# A helical minibinder against a Branchiostoma DCDC2 protein

An arginine in a loop of the DCDC2 protein from Branchiostoma offers a binder two kinds of chemistry: a charged tip for an acid to pair with, and a hydrocarbon stem for nonpolar side chains to lean on. This case follows changes to a 90-residue minibinder that docks against it. Every structure and outcome here is computed, and none is measured.

Target sequence: MSSLQAAQAVRTVHIHKNGDKFQDPKKFVVNQRQCPDMDTFLDEVTKKMGPTSRGPLRRIHTPNTGHQVPHLQDLQPGQHYVAAGNERFEKMK

Starting binder sequence: QIEAYEAFLQTILRIALDEDNDEDTMEQLMPFFFDISEEIKQEILQAIKNASPKERQQLLQILLKFRYVAMIIFLRFQKVKKKKKKKKKQ

Computed backbone of the complex, before any changes:
Amino acid sequence: MSSLQAAQAVRTVHIHKNGDKFQDPKKFVVNQRQCPDMDTFLDEVTKKMGPTSRGPLRRIHTPNTGHQVPHLQDLQPGQHYVAAGNERFEKMK
Amino acid sequence: QIEAYEAFLQTILRIALDEDNDEDTMEQLMPFFFDISEEIKQEILQAIKNASPKERQQLLQILLKFRYVAMIIFLRFQKVKKKKKKKKKQ
């Protein structure tokens, strides 16, 4: 059962690029088997959505309050998040 | 456990059949599912060796469900690919 245990947390999330109101959010499949931490996940997000003017995406924020989400396991299925580089979080409208 | 296998397959189906999935989402899902399915299949085949007749029948039904879900995901991915190609031609 160890293989199933490693796979049970699979989920999707919607990622918005910070400060880019023209790029549509992109849906990502999050699984900790292939992507063990936030840094690895954000590398994939940067590859697929591109960096900001301040470089690769390094942080995930809640869309309304802007609180940083520190760990990959804290991402909830179906939820929307904002990925940012070194620039200031910009609240979505 | 049979319930855990079934819950996992239901989660996979929910993700795969989401109408908003694009080709890239399916390209993320398919390798994950097929890789884990092969590992789980081998674990089930080993468990069958020592299973009671009732447990063996349940485990065989789970193997069939994995195969069915794999077919659904493959067909869904092909459908999403065809939609992308049609949109590109416009």
């Amino acid at each position: 059962m160890s293989s199933l245990q490693a796979a049970q947390a699979v989920r999707t999330v919607h990622i918005h690029k910070n400060g880019d109101k023209f790029q549509d959010p992109k849906k990502f499949v999050v699984n900790q088997r292939q992507c063990p931490d936030m840094d690895t996940f954000l590398d994939e997000v940067t590859k697929k959505m591109g960096p900001t003017s301040r470089g690769p995406l390094r942080r995930i924020h809640t869309p309304n309050t802007g609180h940083q989400v520190p760990h990959l396991q804290d991402l909830q299925p179906g939820q929307h998040y904002v990925a940012a580089g070194n620039e200031r979080f910009e609240k979505m409208k | 456990q049979i319930e855990a296998y079934e819950a996992f397959l239901q989660t996979i189906l929910r993700i795969a059949l989401d109408e908003d999935n694009d080709e890239d989402t399916m390209e993320q899902l398919m390798p994950f599912f097929f890789d884990i399915s092969e590992e789980i299949k081998q674990e089930i085949l080993q468990a069958i060796k020592n299973a009671s007749p009732k447990e063996r029948q349940q485990l065989l039904q789970i193997l069939l469900k994995f195969r069915y879900v794999a077919m659904i995901i493959f067909l869904r991915f092909q459908k999403v690919k065809k939609k992308k190609k049609k949109k590109k031609k416009q």

The arginine is the target's R33. Beside it lies a short target helix bearing S3, L4 and A7. The site continues across V10 and the strand residues R11, T12 and V29 to the lysines K26, K27 and K48. The binder covers this surface with its first two helices and the loop between them. Each step modifies the running best, which is initially the starting design.

## Step 1: D18P+I36L

Our model estimates that D18P+I36L greatly diminishes binding. The binder's loop residue D18 forms a salt bridge with target K27, while I36, in helix 2, rests against target S3, A7 and R33. Proline removes the charge and restricts the backbone, and leucine moves a branch point. The variant has no reliable placement on the target, and both changes are dropped.

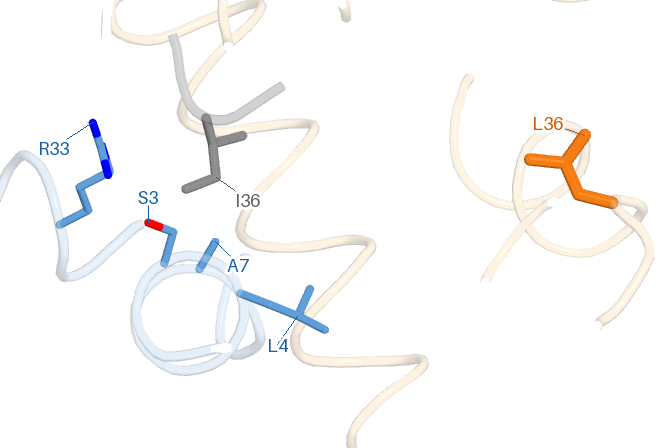
I36L laid onto the earlier pose near S3, L4, A7 and R33, with the old side chain gray, the new one orange and target residues blue. Dashes in these pictures mark polar contacts in a single prediction; some don't hold up in repeat predictions, and the text doesn't count them.

## Step 2: I15M+L29E

In the I15M+L29E variant, predicted recognition of the target is far poorer. I15, in binder helix 1, lies across target V10, R11 and T12, and L29, in helix 2, meets target V29. Methionine is more flexible than isoleucine, and glutamate brings charge to a nonpolar contact. Either could explain why no dependable pose emerges, and neither is kept.

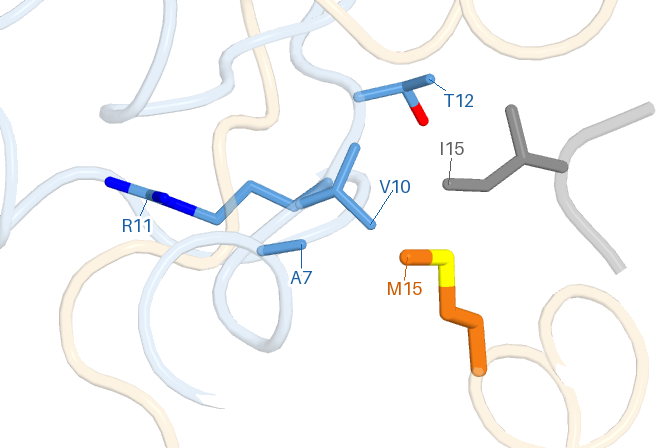
I15M superimposed on the earlier pose, with target A7, V10, R11 and T12.

## Step 3: D35W+E39Q

In simulations of the complex, the D35W+E39Q variant is predicted to bind much less favorably than the running best. On binder helix 2, D35 only grazes target R33 and Q34, whereas E39 pairs with R33 and hydrogen bonds to S3. The changes remove negative charge beside the arginine and add a bulky ring, plausibly a poor trade. Docking becomes uncertain, and the pair is discarded.

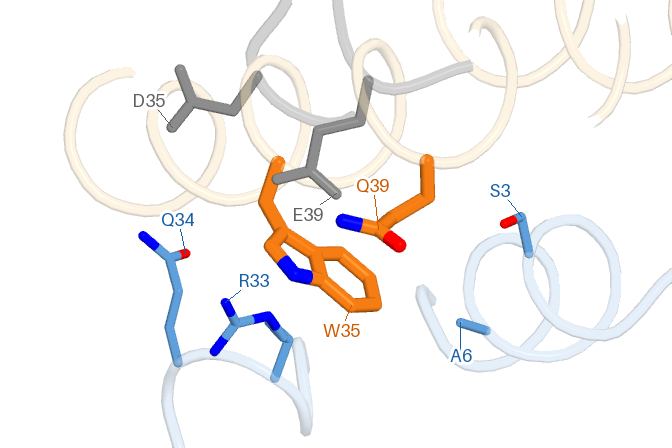
D35W and E39Q with target S3, A6, R33 and Q34.

## Step 4: Q1N+E39D

With Q1N+E39D, predicted binding stays about where it is. The binder's first residue gives up a marginal touch on target M1. The shorter D39 loses the hydrogen bond to target S3 but still pairs with R33, and binder E43 gains a bond to the S3 backbone. Acid length appears negotiable here, but the running best stays unchanged.

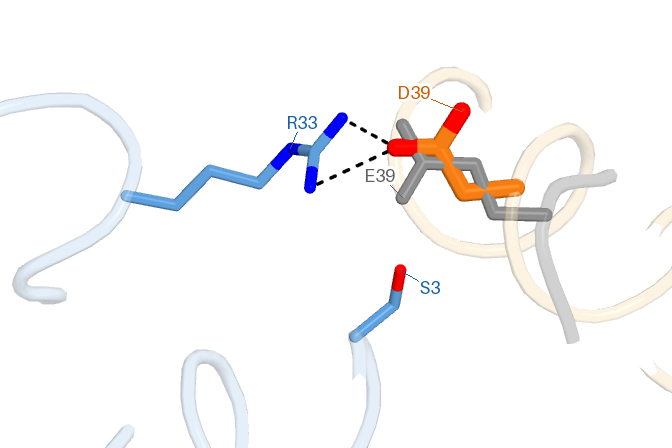
E39D with target S3 and R33.

## Step 5: L29K+E39Q

The model estimates that L29K+E39Q sharply weakens binding, leaving no trustworthy pose. Binder position 29 has now been tried with either charge, which hints that target V29 prefers a nonpolar neighbor. However, Q39 also forfeits the charge that pairs with target R33, so the effects cannot be separated. Neither change is retained.

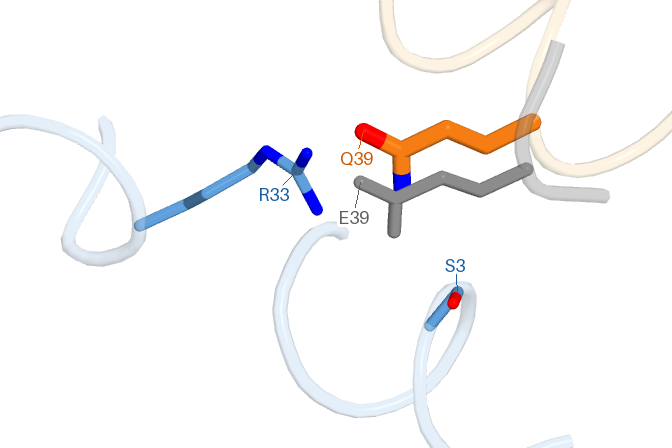
E39Q overlaid on the earlier pose beside target S3 and R33.

## Step 6: I36N+E39N

Recognition is predicted to be much poorer in the I36N+E39N variant. Both binder positions face target S3 and R33. Asparagine offers less nonpolar surface than I36, and although it is about the size of the aspartate tolerated at 39, it has no charge. The complex is poorly defined, and the changes are set aside.

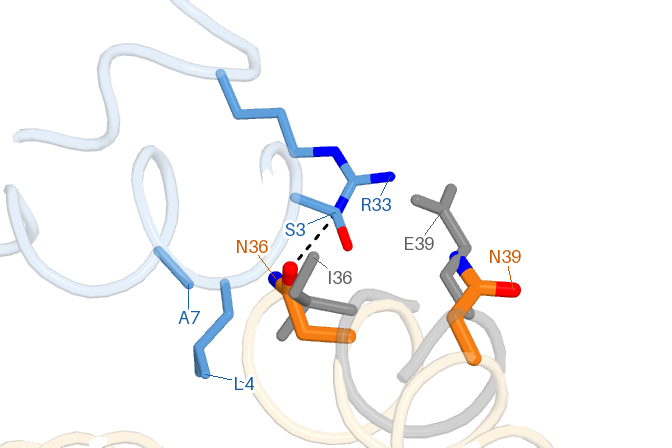
I36N and E39N with target S3, L4, A7 and R33.

## Step 7: D24W+Q28L

In simulations, the D24W+Q28L variant is computed to bind far less favorably than the running best. Early in binder helix 2, D24 bridges target K26 and K48, while Q28 lies against target F28 and V29 and hydrogen bonds to the V29 backbone. The hydrophobic replacements can reproduce neither the salt bridges nor that bond, which may be why no clear pose forms. Both are dropped.

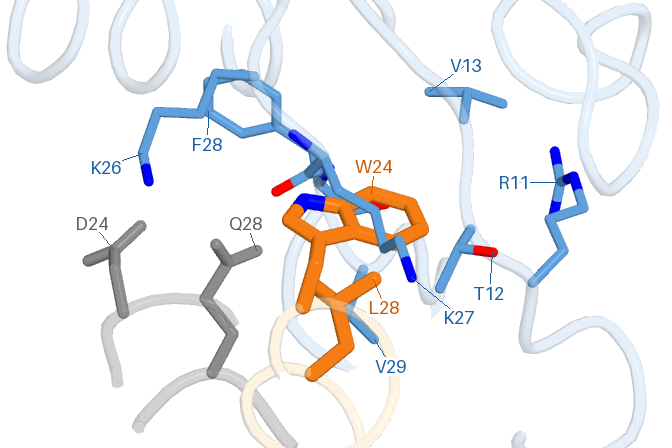
D24W and Q28L laid onto the earlier pose, with target residues including K26, K27, F28 and V29.

## Step 8: D18N+N21M

With D18N+N21M, computed binding goes steeply down. Both binder loop residues engage target K27, D18 through charge and N21 through a hydrogen bond. Neutralizing one and making the other nonpolar probably leaves the lysine poorly matched. The model cannot place this variant with confidence, and it is not kept.

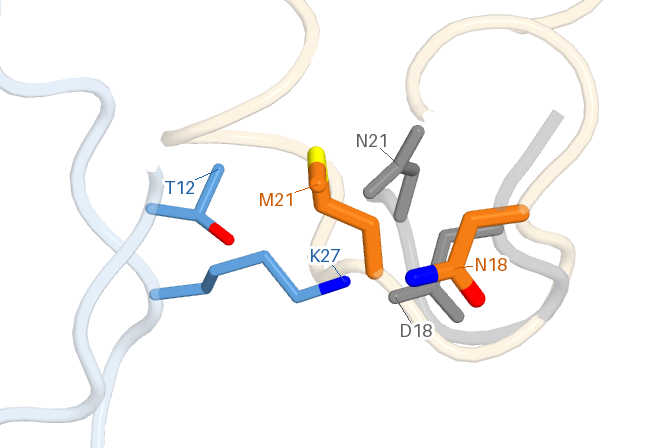
D18N and N21M superimposed on the earlier pose near target T12 and K27.

## Step 9: N21Q+I36L

Our model estimates that N21Q+I36L greatly reduces binding, again without a settled pose. Both changes look conservative: glutamine lengthens the amide facing target K27, and leucine reshapes the side chain over target A7 and R33. I36L also appears in step 1, so shape may matter there, but it is never tested alone. The running best stands.

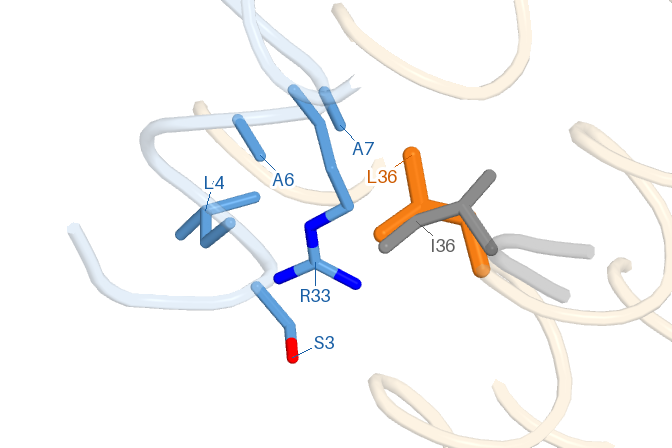
I36L among target S3, L4, A6, A7 and R33.

## Step 10: Y5N+I15V

In the Y5N+I15V variant, modelled recognition is far poorer. Along binder helix 1, Y5 covers target M1 and L4, and I15 covers V10 through T12. Both replacements are smaller, so lost contact surface is a reasonable inference, though no reliable pose exists to confirm it. Neither goes forward.

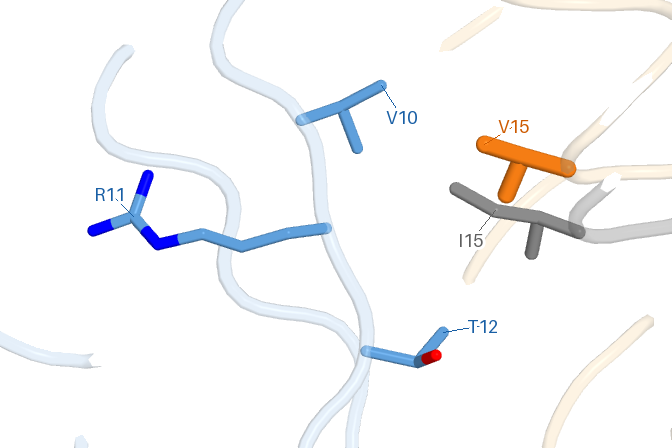
I15V with target V10, R11 and T12.

## Step 11: D24Q+F32N

The simulated D24Q+F32N variant is expected to bind much less favorably than the running best. F32, in binder helix 2, sits among target A7, V10, N31 and R33, and a small amide is unlikely to fill the space of its ring. Q24 meanwhile lacks the charge for target K26 and K48. The binder's placement is uncertain, and the pair is discarded.

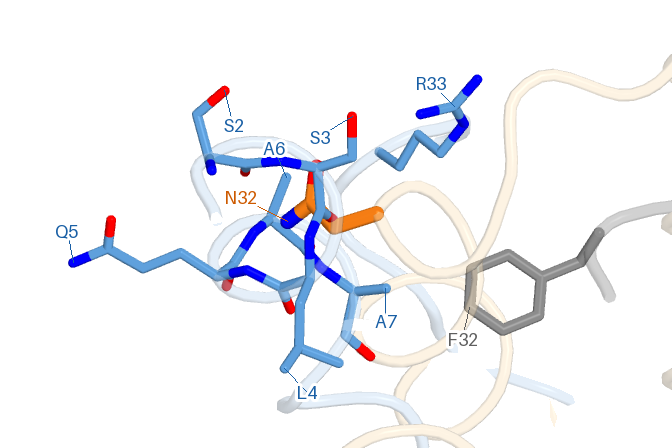
F32N overlaid on the earlier pose, with target residues including S3, L4, A7 and R33.

## Step 12: A4F+F32N

With A4F+F32N, predicted binding falls a long way. In binder helix 1, A4 only brushes target L4 and Q8, while F4 reaches M1. N32 hydrogen bonds to target N31 but loses the ring's broad packing, and binder I36 slips off S3 and A7. New contacts to target K27 do not compensate. Together with step 11, this suggests that the ring matters, and both changes are dropped.

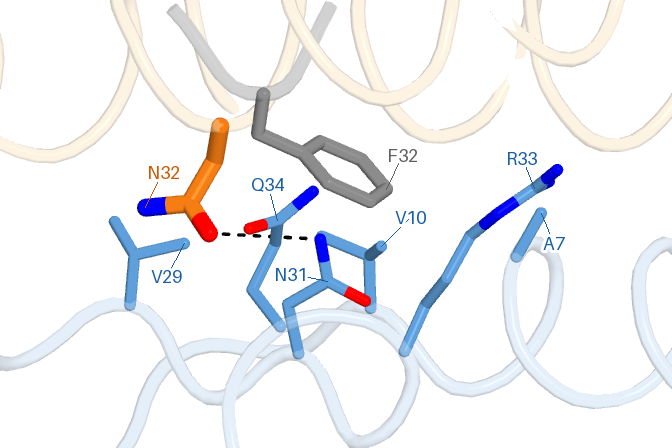
F32N with target A7, V10, V29, N31, R33 and Q34.

## Step 13: Q1L+N21T

The model estimates that Q1L+N21T markedly diminishes binding. Binder L1 merely skims target L4, and T21 preserves the hydrogen bond to target K27, so the local contacts do not explain the result. Elsewhere, binder I15 loses target V10 and R11, which may outweigh new packing by F32 and E39. The changes are not kept.

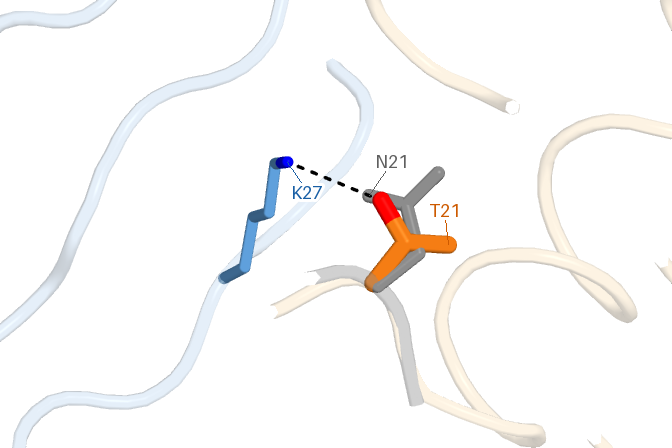
N21T beside target K27.

## Step 14: Q28S+E39L

Predicted recognition is much poorer in the Q28S+E39L variant, which has no well-defined pose. Serine may be too short to reach the target V29 backbone as binder Q28 does. Leucine at 39 can neither pair with target R33 nor hydrogen bond to S3. Either loss could be responsible, and the running best is unchanged.

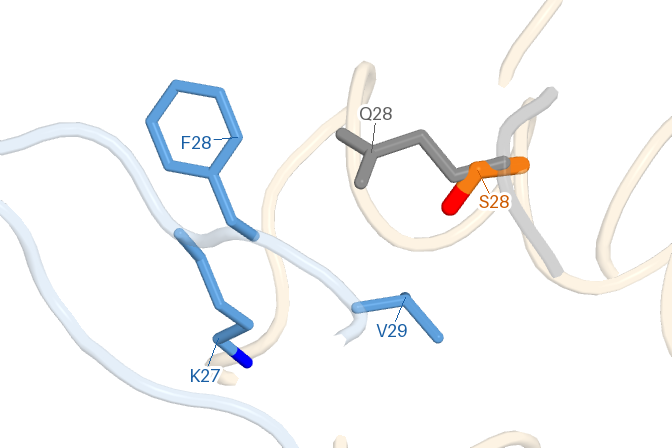
Q28S laid onto the earlier pose near target K27, F28 and V29.

## Step 15: Y5H+D18S

In simulations, the Y5H+D18S variant is predicted to bind less favorably than the running best. Binder H5 leaves target M1 and L4 to hydrogen bond with S3, and S18 replaces the salt bridge to target K27 with a hydrogen bond. Contacts along the target's short helix also rearrange. These polar substitutes seem to recover only part of what is lost, and neither is retained.

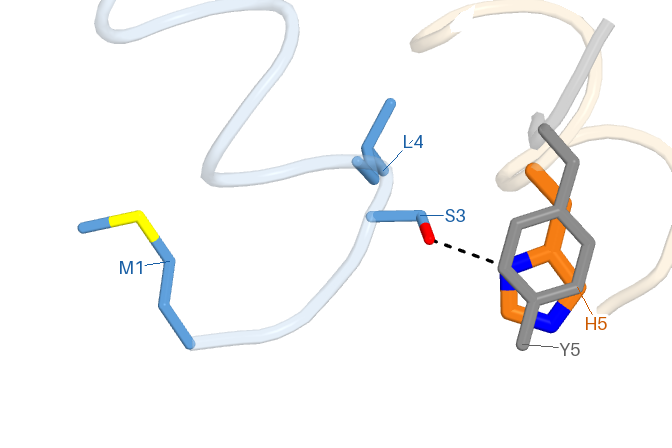
Y5H with target M1, S3 and L4.

## Step 16: D24P+E43K

With D24P+E43K, computed binding goes far down. Proline removes the acid between target K26 and K48. Farther along binder helix 2, lysine reverses the charge of E43, a hydrogen-bond partner of target S3. Both changes make the binder more positive against an already basic site, which may explain the unresolved docking. They are dropped.

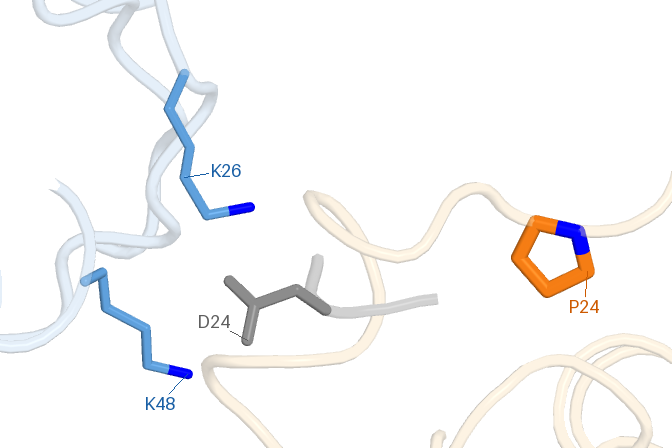
D24P superimposed on the earlier pose, with target K26 and K48.

## Step 17: I40L+I62V

Our model estimates that I40L+I62V boosts binding. In binder helix 2, I40 contacts target L4, while L40 contacts both S3 and L4. Binder A4 now also meets L4, and E39 lies closer against S3, although F8, F32 and I36 each give up some packing on that helix. Position 62, in helix 3, makes no lasting target contact. A better fit of leucine is plausible, but an indirect effect of V62 cannot be excluded. Both changes enter the running best.

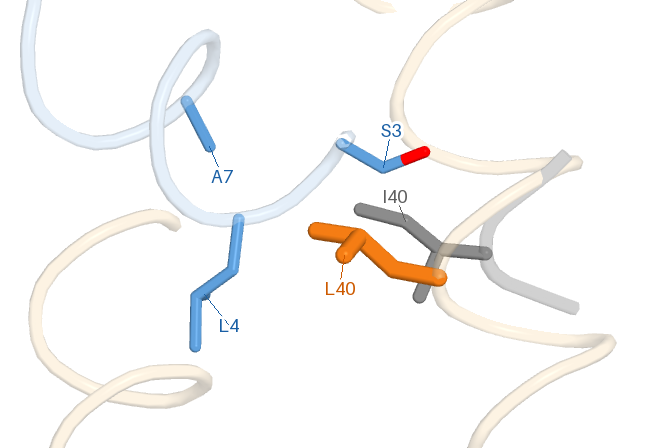
I40L with target S3, L4 and A7.

## Step 18: T25V+E39D

In the T25V+E39D variant, predicted recognition is better. In binder helix 2, V25 loses threonine's hydrogen bond to the target K27 backbone but still lies against that residue. D39 keeps the contacts of E39 with target S3 and R33, and binder D35 gains a salt bridge to R33. The extra pairing may help, but neither change can be credited alone, especially as E39D brings no gain alongside Q1N in step 4. Both are carried forward.

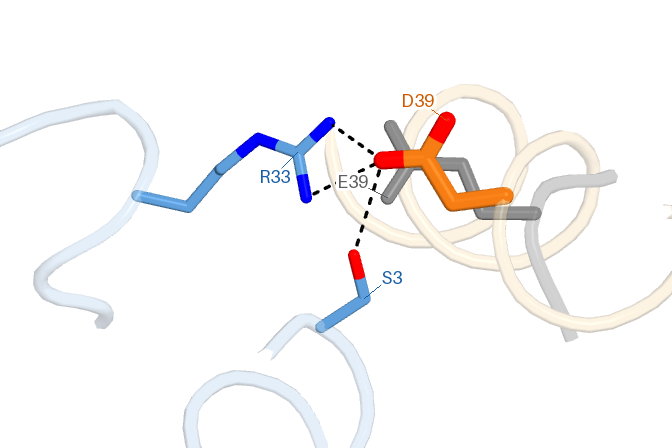
E39D between target S3 and R33.

## Step 19: L45R+L75V

In simulations, the L45R+L75V variant is predicted to bind far less favorably than the running best. Neither binder position, in helices 2 and 3 respectively, steadily touches the target before or after. Yet the pose shifts: binder Y5 leaves target L4, and D20 and D22 lose their salt bridges to K27 and K26, despite new contacts with V10 and Q34. Disturbed packing within the binder is a possible cause. Neither change is kept.

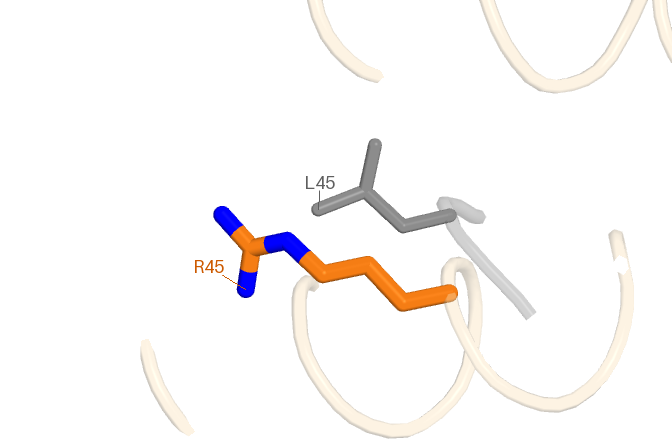
L45R, with no target residue close enough to be drawn.

## The resulting design

The best design overall comes from step 18 and carries T25V+E39D+I40L+I62V. It is predicted to bind better than the starting design, with a confidently modelled interface.

Final binder sequence: QIEAYEAFLQTILRIALDEDNDEDVMEQLMPFFFDISEDLKQEILQAIKNASPKERQQLLQVLLKFRYVAMIIFLRFQKVKKKKKKKKKQ

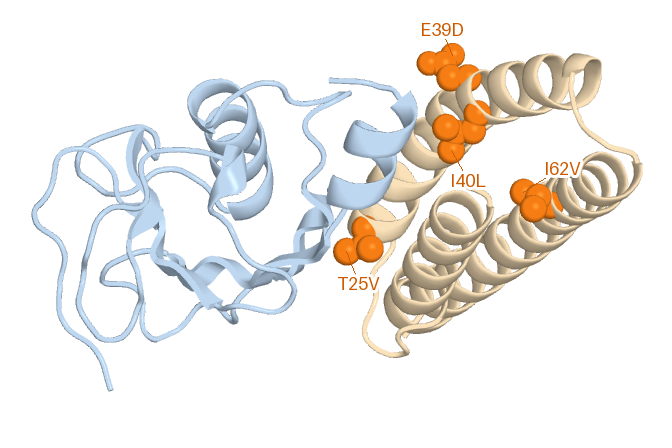
The whole final complex, with the target pale blue, the binder pale orange and side chains that differ from the start as orange spheres.

## What this target wants

Because every step combines changes, these preferences are inferences. Around target R33, the predictions favor acids at binder positions 35 and 39, with the aromatic F32 and the branched I36 alongside. Either acid can serve at 39, whereas every variant with a neutral residue there fares much worse.

At the lysines, the predictions favor an acidic loop and helix start: D18 and D20 for target K27, D22 for K26, and D24 for K26 and K48. Binder N21 adds a hydrogen bond to K27, and Q28 supplies a long amide for the target V29 backbone.

The remaining surface suits closely fitted, largely nonpolar side chains: binder Y5 and L40 at target L4, F8 at A7, I15 across V10 to T12, V25 against K27, and L29 against V29. The predictions argue against removing the acids, putting charge at 29, shrinking the aromatic residues to amides, and assuming that similar side chains or leucines away from the interface can be exchanged freely.